# Editing a nanobody against a Leisingera winged helix-turn-helix regulator

The target is a winged helix-turn-helix transcriptional regulator from unclassified Leisingera, possibly a single domain of it: MTDHSPEICRSECLLNGALEFFGDCWSLLIVRDLLQGPKQFSQILRMEEGISTGTLTNRLSRLVSLGVLARQVCENDRRAVSYELTDKGRALEPVLLEMALWMAEHTDTEFPPEDLEMLHGRAREICQTRMNRDG

The starting nanobody, numbered sequentially along its chain: QVQLVESGGGLVQAGGSLRLSCAASGYTGNILSIGWFRQAPGKEREGVAAMFEFLGTILYADSVKGRFTISRDKGKNTVYLQMDSLKPEDTATYYCAAQVASGRFSSKVHWGQGTQVTVSS

This is the structural model for those sequences.
Amino acid sequence: MTDHSPEICRSECLLNGALEFFGDCWSLLIVRDLLQGPKQFSQILRMEEGISTGTLTNRLSRLVSLGVLARQVCENDRRAVSYELTDKGRALEPVLLEMALWMAEHTDTEFPPEDLEMLHGRAREICQTRMNRDG
Amino acid sequence: QVQLVESGGGLVQAGGSLRLSCAASGYTGNILSIGWFRQAPGKEREGVAAMFEFLGTILYADSVKGRFTISRDKGKNTVYLQMDSLKPEDTATYYCAAQVASGRFSSKVHWGQGTQVTVSS
């Protein structure tokens, strides 16, 4: 992880752009955990996949600079810092859902069909709500 | 062997409440999701509420949103369905099902025997 600040994208392809934002092993997992609500650094550090403190520090800083996360200092304890998703960050939820659904559909992962239907419906609902709000 | 044991079903008047429990045991892999499903006579089984480990997602069927609440006691590996403001159309056999990891990116679904919920008007 020696260079985390690309100045020029490799192409104007939007998929390439997304990979330059989130194409590492950790950024979308951090987003995953913050979909549950705001968390302090130590809470995010405990993710099952085992992120290092240095990597977590770097990824949080980058996600804040991209406007995906907001960093909040607690009013009652100036050393207590939490991170939470912005509206821009929460807009990744259907993307994460569709990635997980692809895994469910293309691996030996048994799901009740009703759960797959509910998860697909959730992804569509989020996208439709965002489009209506913008429209 | 993985076992799911439901309890808490019964007869209740419309407007009443019930709390279902599902205790999971005998699994060796992680529980990746767990949820409640129901089937009324002559109807297809439908999902009611589920907790998915990925994304920390909890989802409800539209017909029960605001009335039912799924929760989990992580220490006991027990999942609950709190059912409030019950209606006669909630009458069904309620099943618990758990998705259990069986290898890298593989899993199996295990079902309980079901518990009857009957809501009288």
């Amino acid at each position: 992880m020696t260079d985390h600040s690309p100045e020029i994208c490799r192409s104007e392809c939007l998929l390439n752009g997304a990979l330059e934002f989130f194409g590492d092993c950790w950024s979308l997992l951090i987003v995953r955990d913050l979909l549950q609500g705001p968390k302090q650094f130590s809470q995010i550090l405990r993710m099952e996949e085992g992120i290092s403190t240095g990597t977590l520090t770097n990824r949080l800083s980058r996600l804040v600079s991209l406007g995906v996360l907001a960093r909040q200092v607690c009013e009652n304890d100036r050393r207590a810092v939490s991170y939470e998703l912005t509206d821009k960050g929460r807009a990744l939820e259907p993307v994460l859902l569709e990635m997980a659904l692809w895994m469910a559909e293309h691996t030996d992962t048994e799901f009740p069909p009703e759960d797959l239907e509910m998860l697909h419906g959730r992804a569509r609902e989020i996208c439709q709500t965002r489009m209506n709000r913008d429209g | 062997q993985v076992q799911l044991v439901e309890s808490g079903g019964g007869l209740v008047q419309a407007g009443g409440s019930l709390r279902l429990s599902c205790a999971a045991s005998g699994y060796t892999g992680n529980i990746l999701s767990i949820g409640w499903f129901r089937q009324a006579p002559g109807k297809e089984r439908e999902g009611v509420a589920a907790m998915f480990e990925f994304l920390g997602t909890i989802l409800y069927a539209d017909s029960v949103k605001g009335r039912f609440t799924i929760s989990r006691d992580k220490g006991k590996n027990t999942v609950y369905l709190q059912m409030d403001s019950l209606k006669p159309e909630d009458t069904a056999t309620y099943y618990c099902a758990a998705q259990v990891a069986s290898g890298r990116f593989s899993s199996k679904v295990h079902w309980g025997q079901g518990t009857q919920v009957t809501v009288s008007s």

All structures and binding changes here are computed predictions, not measurements.

## F to I at position 54, S to A at position 107

What happens when two binder side chains shrink? In CDR2, F54 touches the target's L97, A100 and L119. In CDR3, S107 hydrogen-bonds to the backbone of target D108 and E110.

The pair is predicted to be helpful, and this design becomes the parent sequence. I54 touches only A100, while A107 keeps the backbone-to-backbone bonds and rests against target T109. Its methyl group may suit that spot, though neither edit can be credited alone.

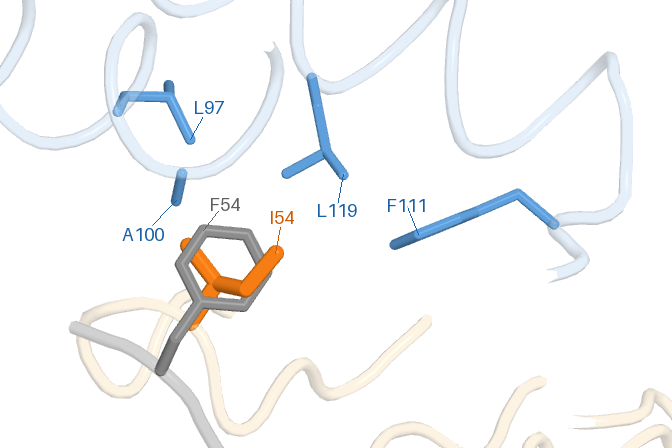
F to I at position 54 beside L97, A100 and L119, with the old side chain gray, the new one orange and target residues blue. Dashes in these pictures mark polar contacts in a single prediction; a bond that most other predictions lack is treated as absent in the text.

## Q to A at position 99, S to T at position 106

Does CDR3 need its glutamine? Q99 hydrogen-bonds to target E110's backbone and touches F111, while S106 lies against target D108.

This design is expected to be a stronger binder, so both edits stay. A99 still meets F111, and T106 still meets D108. Several polar links from CDR3 disappear, but CDR1's L32 and S33 now reach F111, and S33 hydrogen-bonds to target D115. The smaller alanine may let CDR1 close around the ring.

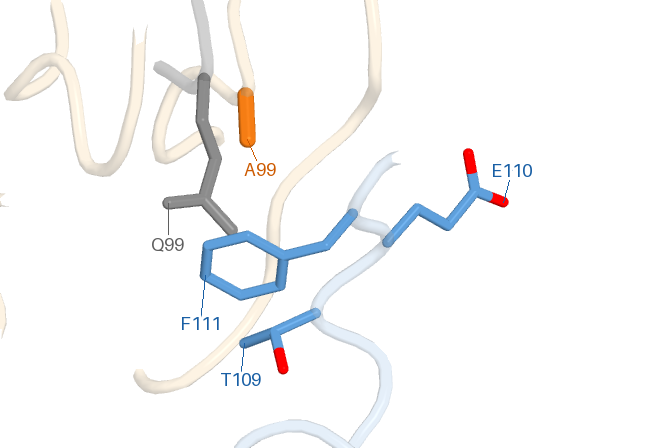
Q to A at position 99, with target T109, E110 and F111.

## S to A at position 33, A to M at position 99

Is there room for methionine beside target F111? The binder's A99 and S33 both touch that ring, and S33 also bonds to target D115.

The edits are predicted to be very harmful and are dropped. No reliable binding arrangement emerges. Methionine may crowd the ring, although the similarly sized glutamine fit earlier, so size alone is an incomplete explanation.

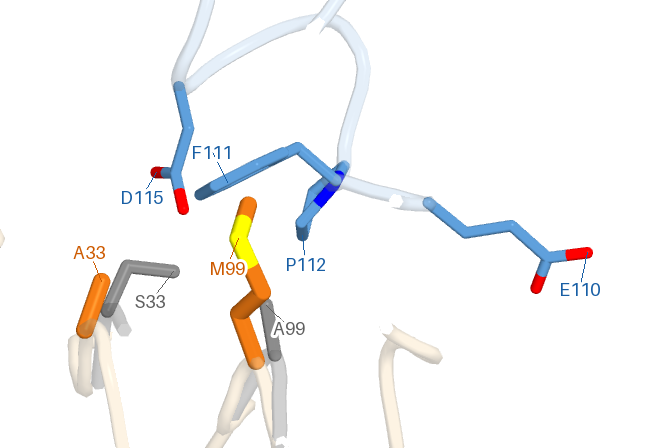
A to M at position 99 and S to A at position 33, overlaid on the parent's pose near target F111 and D115.

## F to S at position 105

Can a small polar residue replace CDR3's F105, which leans on target M103 and T107?

A much weaker binder is expected, and the parent sequence stands. The model cannot place this variant with confidence. Serine probably leaves bare the nonpolar surface that the ring covered.

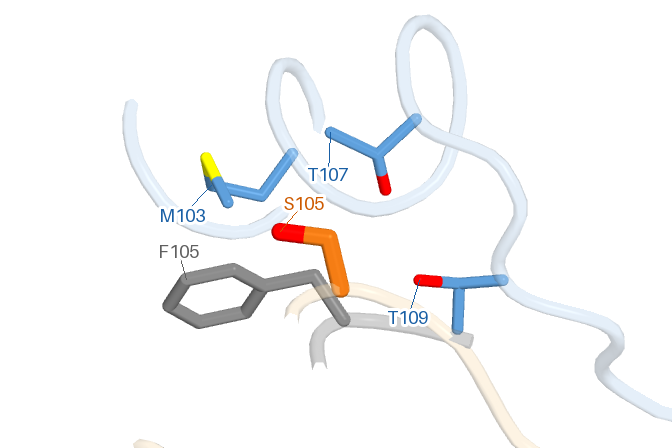
F to S at position 105, with target M103, T107 and T109.

## I to F at position 54, A to I at position 107

How do larger hydrophobic residues fare here? CDR2's I54 touches target A100, while CDR3's A107 contacts T109 and pairs with the backbone of target D108 and E110.

Together they are predicted to be strongly harmful, and neither is kept. The binder's placement becomes uncertain. Since the starting design accommodates F54, the likelier culprit is I107, whose branched side chain may push the paired backbones apart.

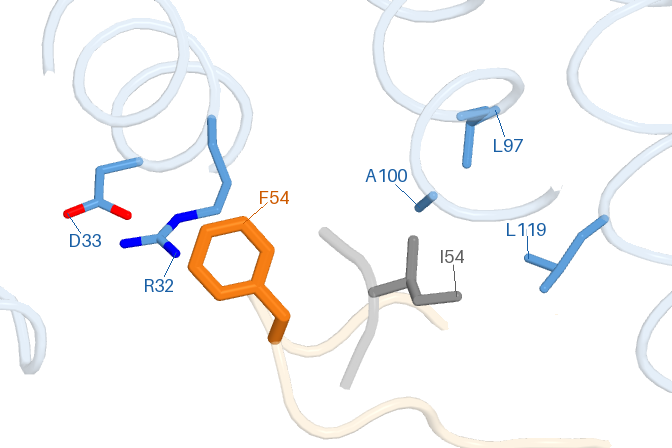
I to F at position 54, overlaid on the parent's pose among target R32, L97, A100 and L119.

## F to K at position 105, V to Y at position 109

What do lysine and tyrosine bring to CDR3? F105 covers target M103 and T107, and V109 sits against target E110, F111 and P112.

This design is expected to be a far weaker binder and is set aside. The nanobody shifts: K105 only grazes target D108 and E110, while Y109 touches P112 and hydrogen-bonds to D115. Binder K65 gains a salt bridge to target E125, but framework F37 leaves P112 and E114. The new polar links seem a poor trade for the lost packing.

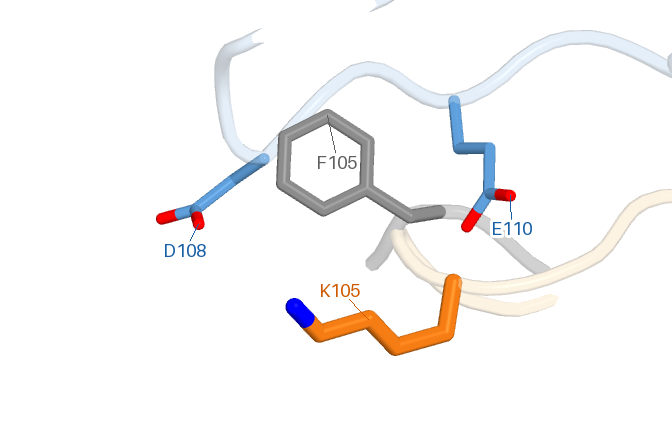
F to K at position 105 near target D108 and E110, with the old binder overlaid on the new pose.

## T to L at position 57

Does it matter what sits at CDR2's position 57, where threonine has no consistent contact with the target?

Leucine is predicted to be helpful and joins the parent sequence. L57 reaches target L97, probably extending the hydrophobic patch that the binder's L55 already forms there.

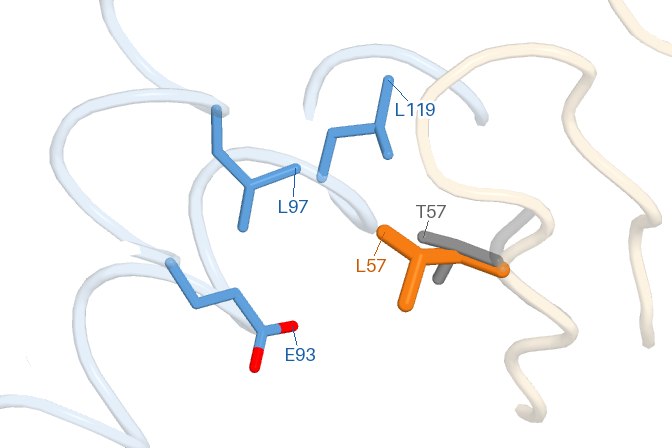
T to L at position 57, with target E93, L97 and L119.

## F to T at position 52, L to F at position 59

Can CDR2 move its aromatic ring elsewhere? F52 contacts target D115 and L119, and L59 contacts target M118, L119 and R122.

The exchange is predicted to be very harmful, so it is discarded. No dependable complex is modelled. Threonine may leave a gap over L119, or the new ring may fit poorly against the helix.

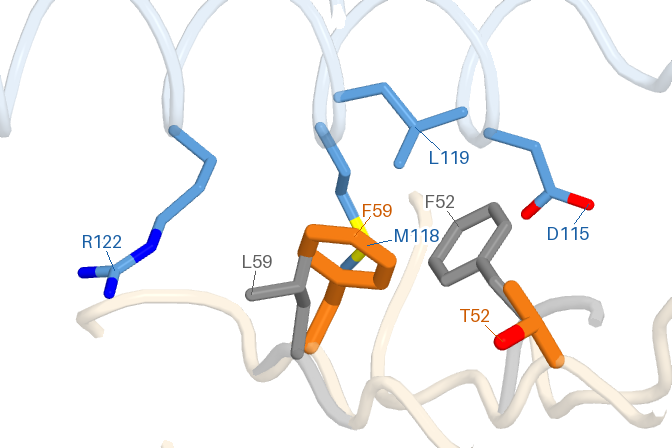
L to F at position 59 and F to T at position 52, overlaid on the parent's pose near target D115, M118, L119 and R122.

## F to L at position 105, A to E at position 107

Will CDR3 take leucine and glutamate? F105 touches target M103 and T107 and bonds to D108 through its backbone. A107 touches target T109 and pairs with the backbone of D108 and E110.

The result is expected to be a much weaker binder, leaving the parent sequence unchanged. Its docking is unresolved. Glutamate would bring negative charge to an already acidic loop, and leucine may cover less than the ring did.

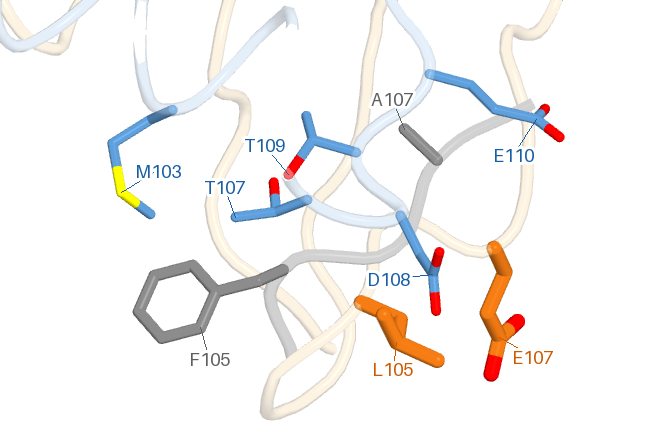
F to L at position 105 and A to E at position 107, with target M103 and T107 through E110.

## S to A at position 33, L to Y at position 57

What if one hydroxyl goes and another arrives? CDR1's S33 touches target F111 and bonds to D115, while CDR2's L57 touches target L97.

A stronger binder is expected, and both edits carry forward. A33 keeps the F111 contact without the hydrogen bond. Y57 retains L97, reaches target R122 and E93, and hydrogen-bonds to E93. Tyrosine plausibly suits this mix of nonpolar and charged neighbors, though its effect is not isolated. The tolerance of A33 also points to M99 as the earlier problem.

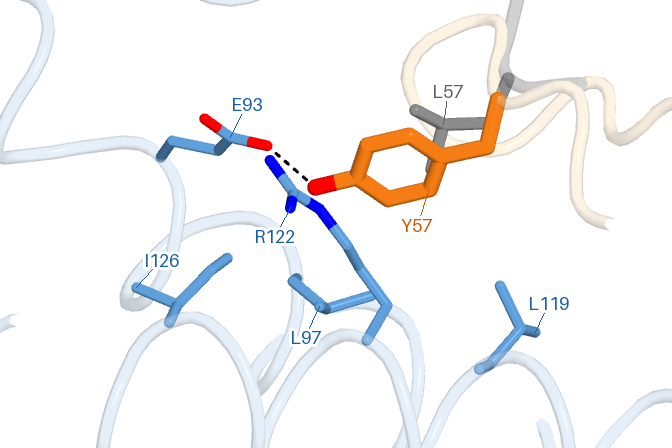
L to Y at position 57, with target E93, L97, L119 and R122.

## L to Q at position 55

How does an amide do in place of CDR2's L55, which nestles against target L96 and L97?

This edit is predicted to be severely harmful and is not retained. The model finds no convincing fit. Burying glutamine against leucines would likely cost it water without supplying hydrogen-bond partners.

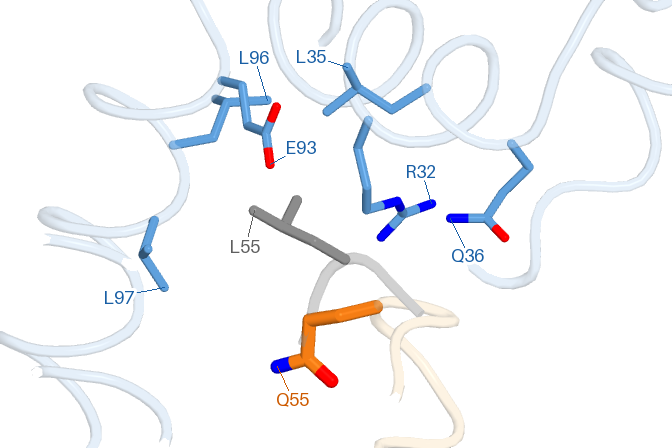
L to Q at position 55, overlaid on the parent's pose near target R32, L35, L96 and L97.

## L to I at position 32, A to P at position 33

Can CDR1 change shape while staying nonpolar? Both L32 and A33 touch target F111.

The variant is expected to be a far weaker binder, so the parent sequence remains. Where it would sit is unclear. Proline restricts the backbone and isoleucine branches close to it, so either could distort the loop around F111.

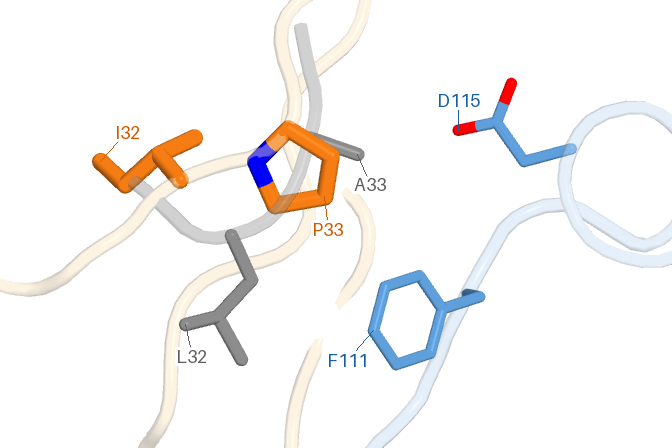
L to I at position 32 and A to P at position 33, overlaid on the parent's pose near target F111 and D115.

## T to P at position 106, A to S at position 107

What do proline and a restored serine do in CDR3? T106 rests on target D108, while A107 touches T109 and pairs with the target loop's backbone.

These edits are predicted to be highly harmful and are left behind. No trustworthy arrangement is found. Serine pairs with this loop in the starting design, so proline is the stronger suspect, perhaps bending CDR3 out of register.

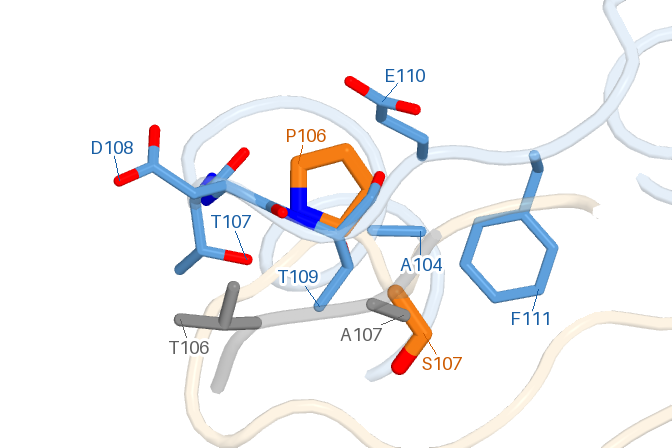
A to S at position 107 and T to P at position 106, overlaid on the parent's pose along target T107 through F111.

## Y to R at position 57, K to R at position 108

Does arginine suit these sites near target glutamates? CDR2's Y57 bonds to E93 and touches target L97 and R122, while CDR3's K108 only brushes E110.

This design is expected to be a much weaker binder and is not adopted. The complex cannot be modelled confidently. R57 could pair with E93, but it may also repel R122 and cover L97 poorly. The effect of binder R108 cannot be separated out.

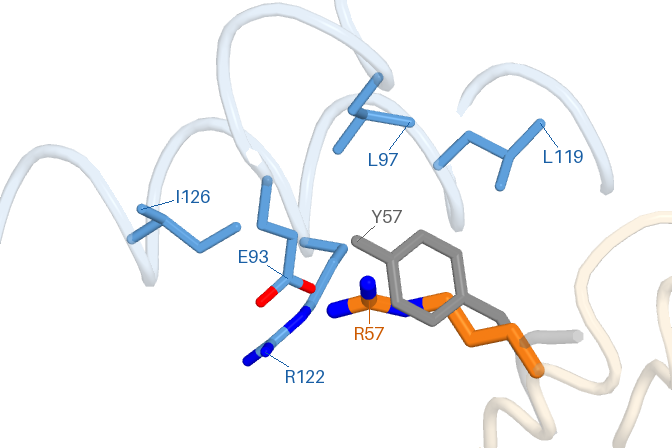
Y to R at position 57, overlaid on the parent's pose near target E93, L97 and R122.

## F to V at position 52, K to D at position 108

How do valine and aspartate compare? CDR2's F52 spans target D115, M118 and L119, and CDR3's K108 lightly contacts target E110.

The combination is predicted to be very harmful, and the parent sequence holds. No settled placement emerges. Valine may be too short to replace the ring, and aspartate could be repelled by the acidic target loop.

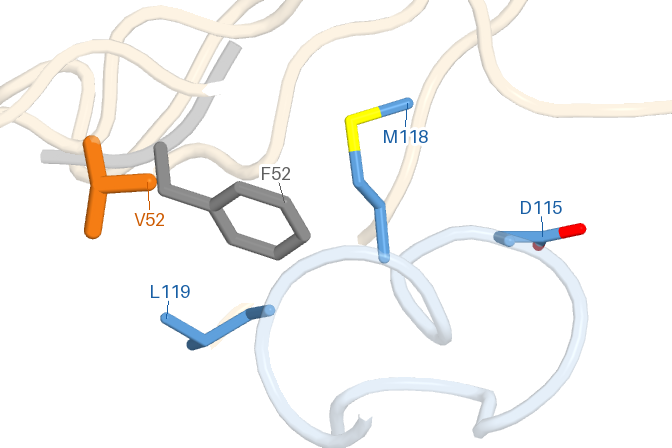
F to V at position 52, with target D115, M118 and L119.

## What this target wants from a binder

The best design overall carries A33, I54, Y57, A99, T106 and A107. It has a confidently modelled interface and is expected to be a much stronger binder than the start: QVQLVESGGGLVQAGGSLRLSCAASGYTGNILAIGWFRQAPGKEREGVAAMFEILGYILYADSVKGRFTISRDKGKNTVYLQMDSLKPEDTATYYCAAAVASGRFTAKVHWGQGTQVTVSS

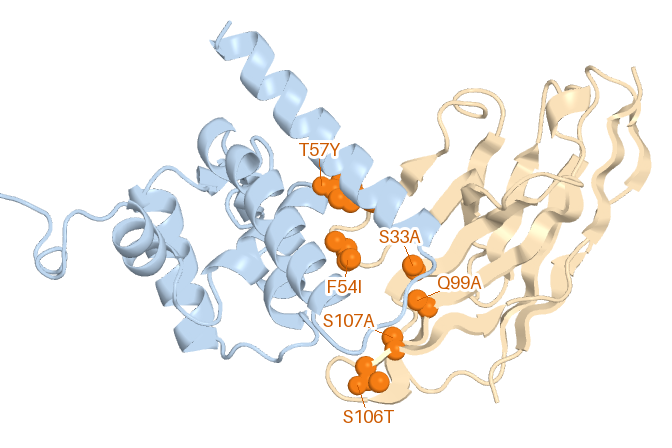
The final complex, with the target pale blue, the binder pale orange and side chains changed from the start as orange spheres.

On the target's helices, the predictions favor hydrophobic cover from CDR2: L55 on L96 and L97, I54 on A100, and F52 and L59 on M118 and L119. At the edge, the binder's Y57 combines nonpolar contact with a hydrogen bond to target E93.

Along the target's T107 to P112 loop, they favor backbone pairing through a small residue at binder position 107, with the binder's F105 covering target M103. The binder's L32, A33, A99 and V109 surround target F111. Framework F37 and W111 meet target P112, and framework R45 forms a salt bridge with target E114.

The predictions most clearly disfavor serine at binder position 105 and glutamine at 55. Paired edits also suggest avoiding a smaller residue at 52, methionine at 99, bulk at 107, arginine at 57, proline at 33 or 106, and negative charge facing the acidic loop.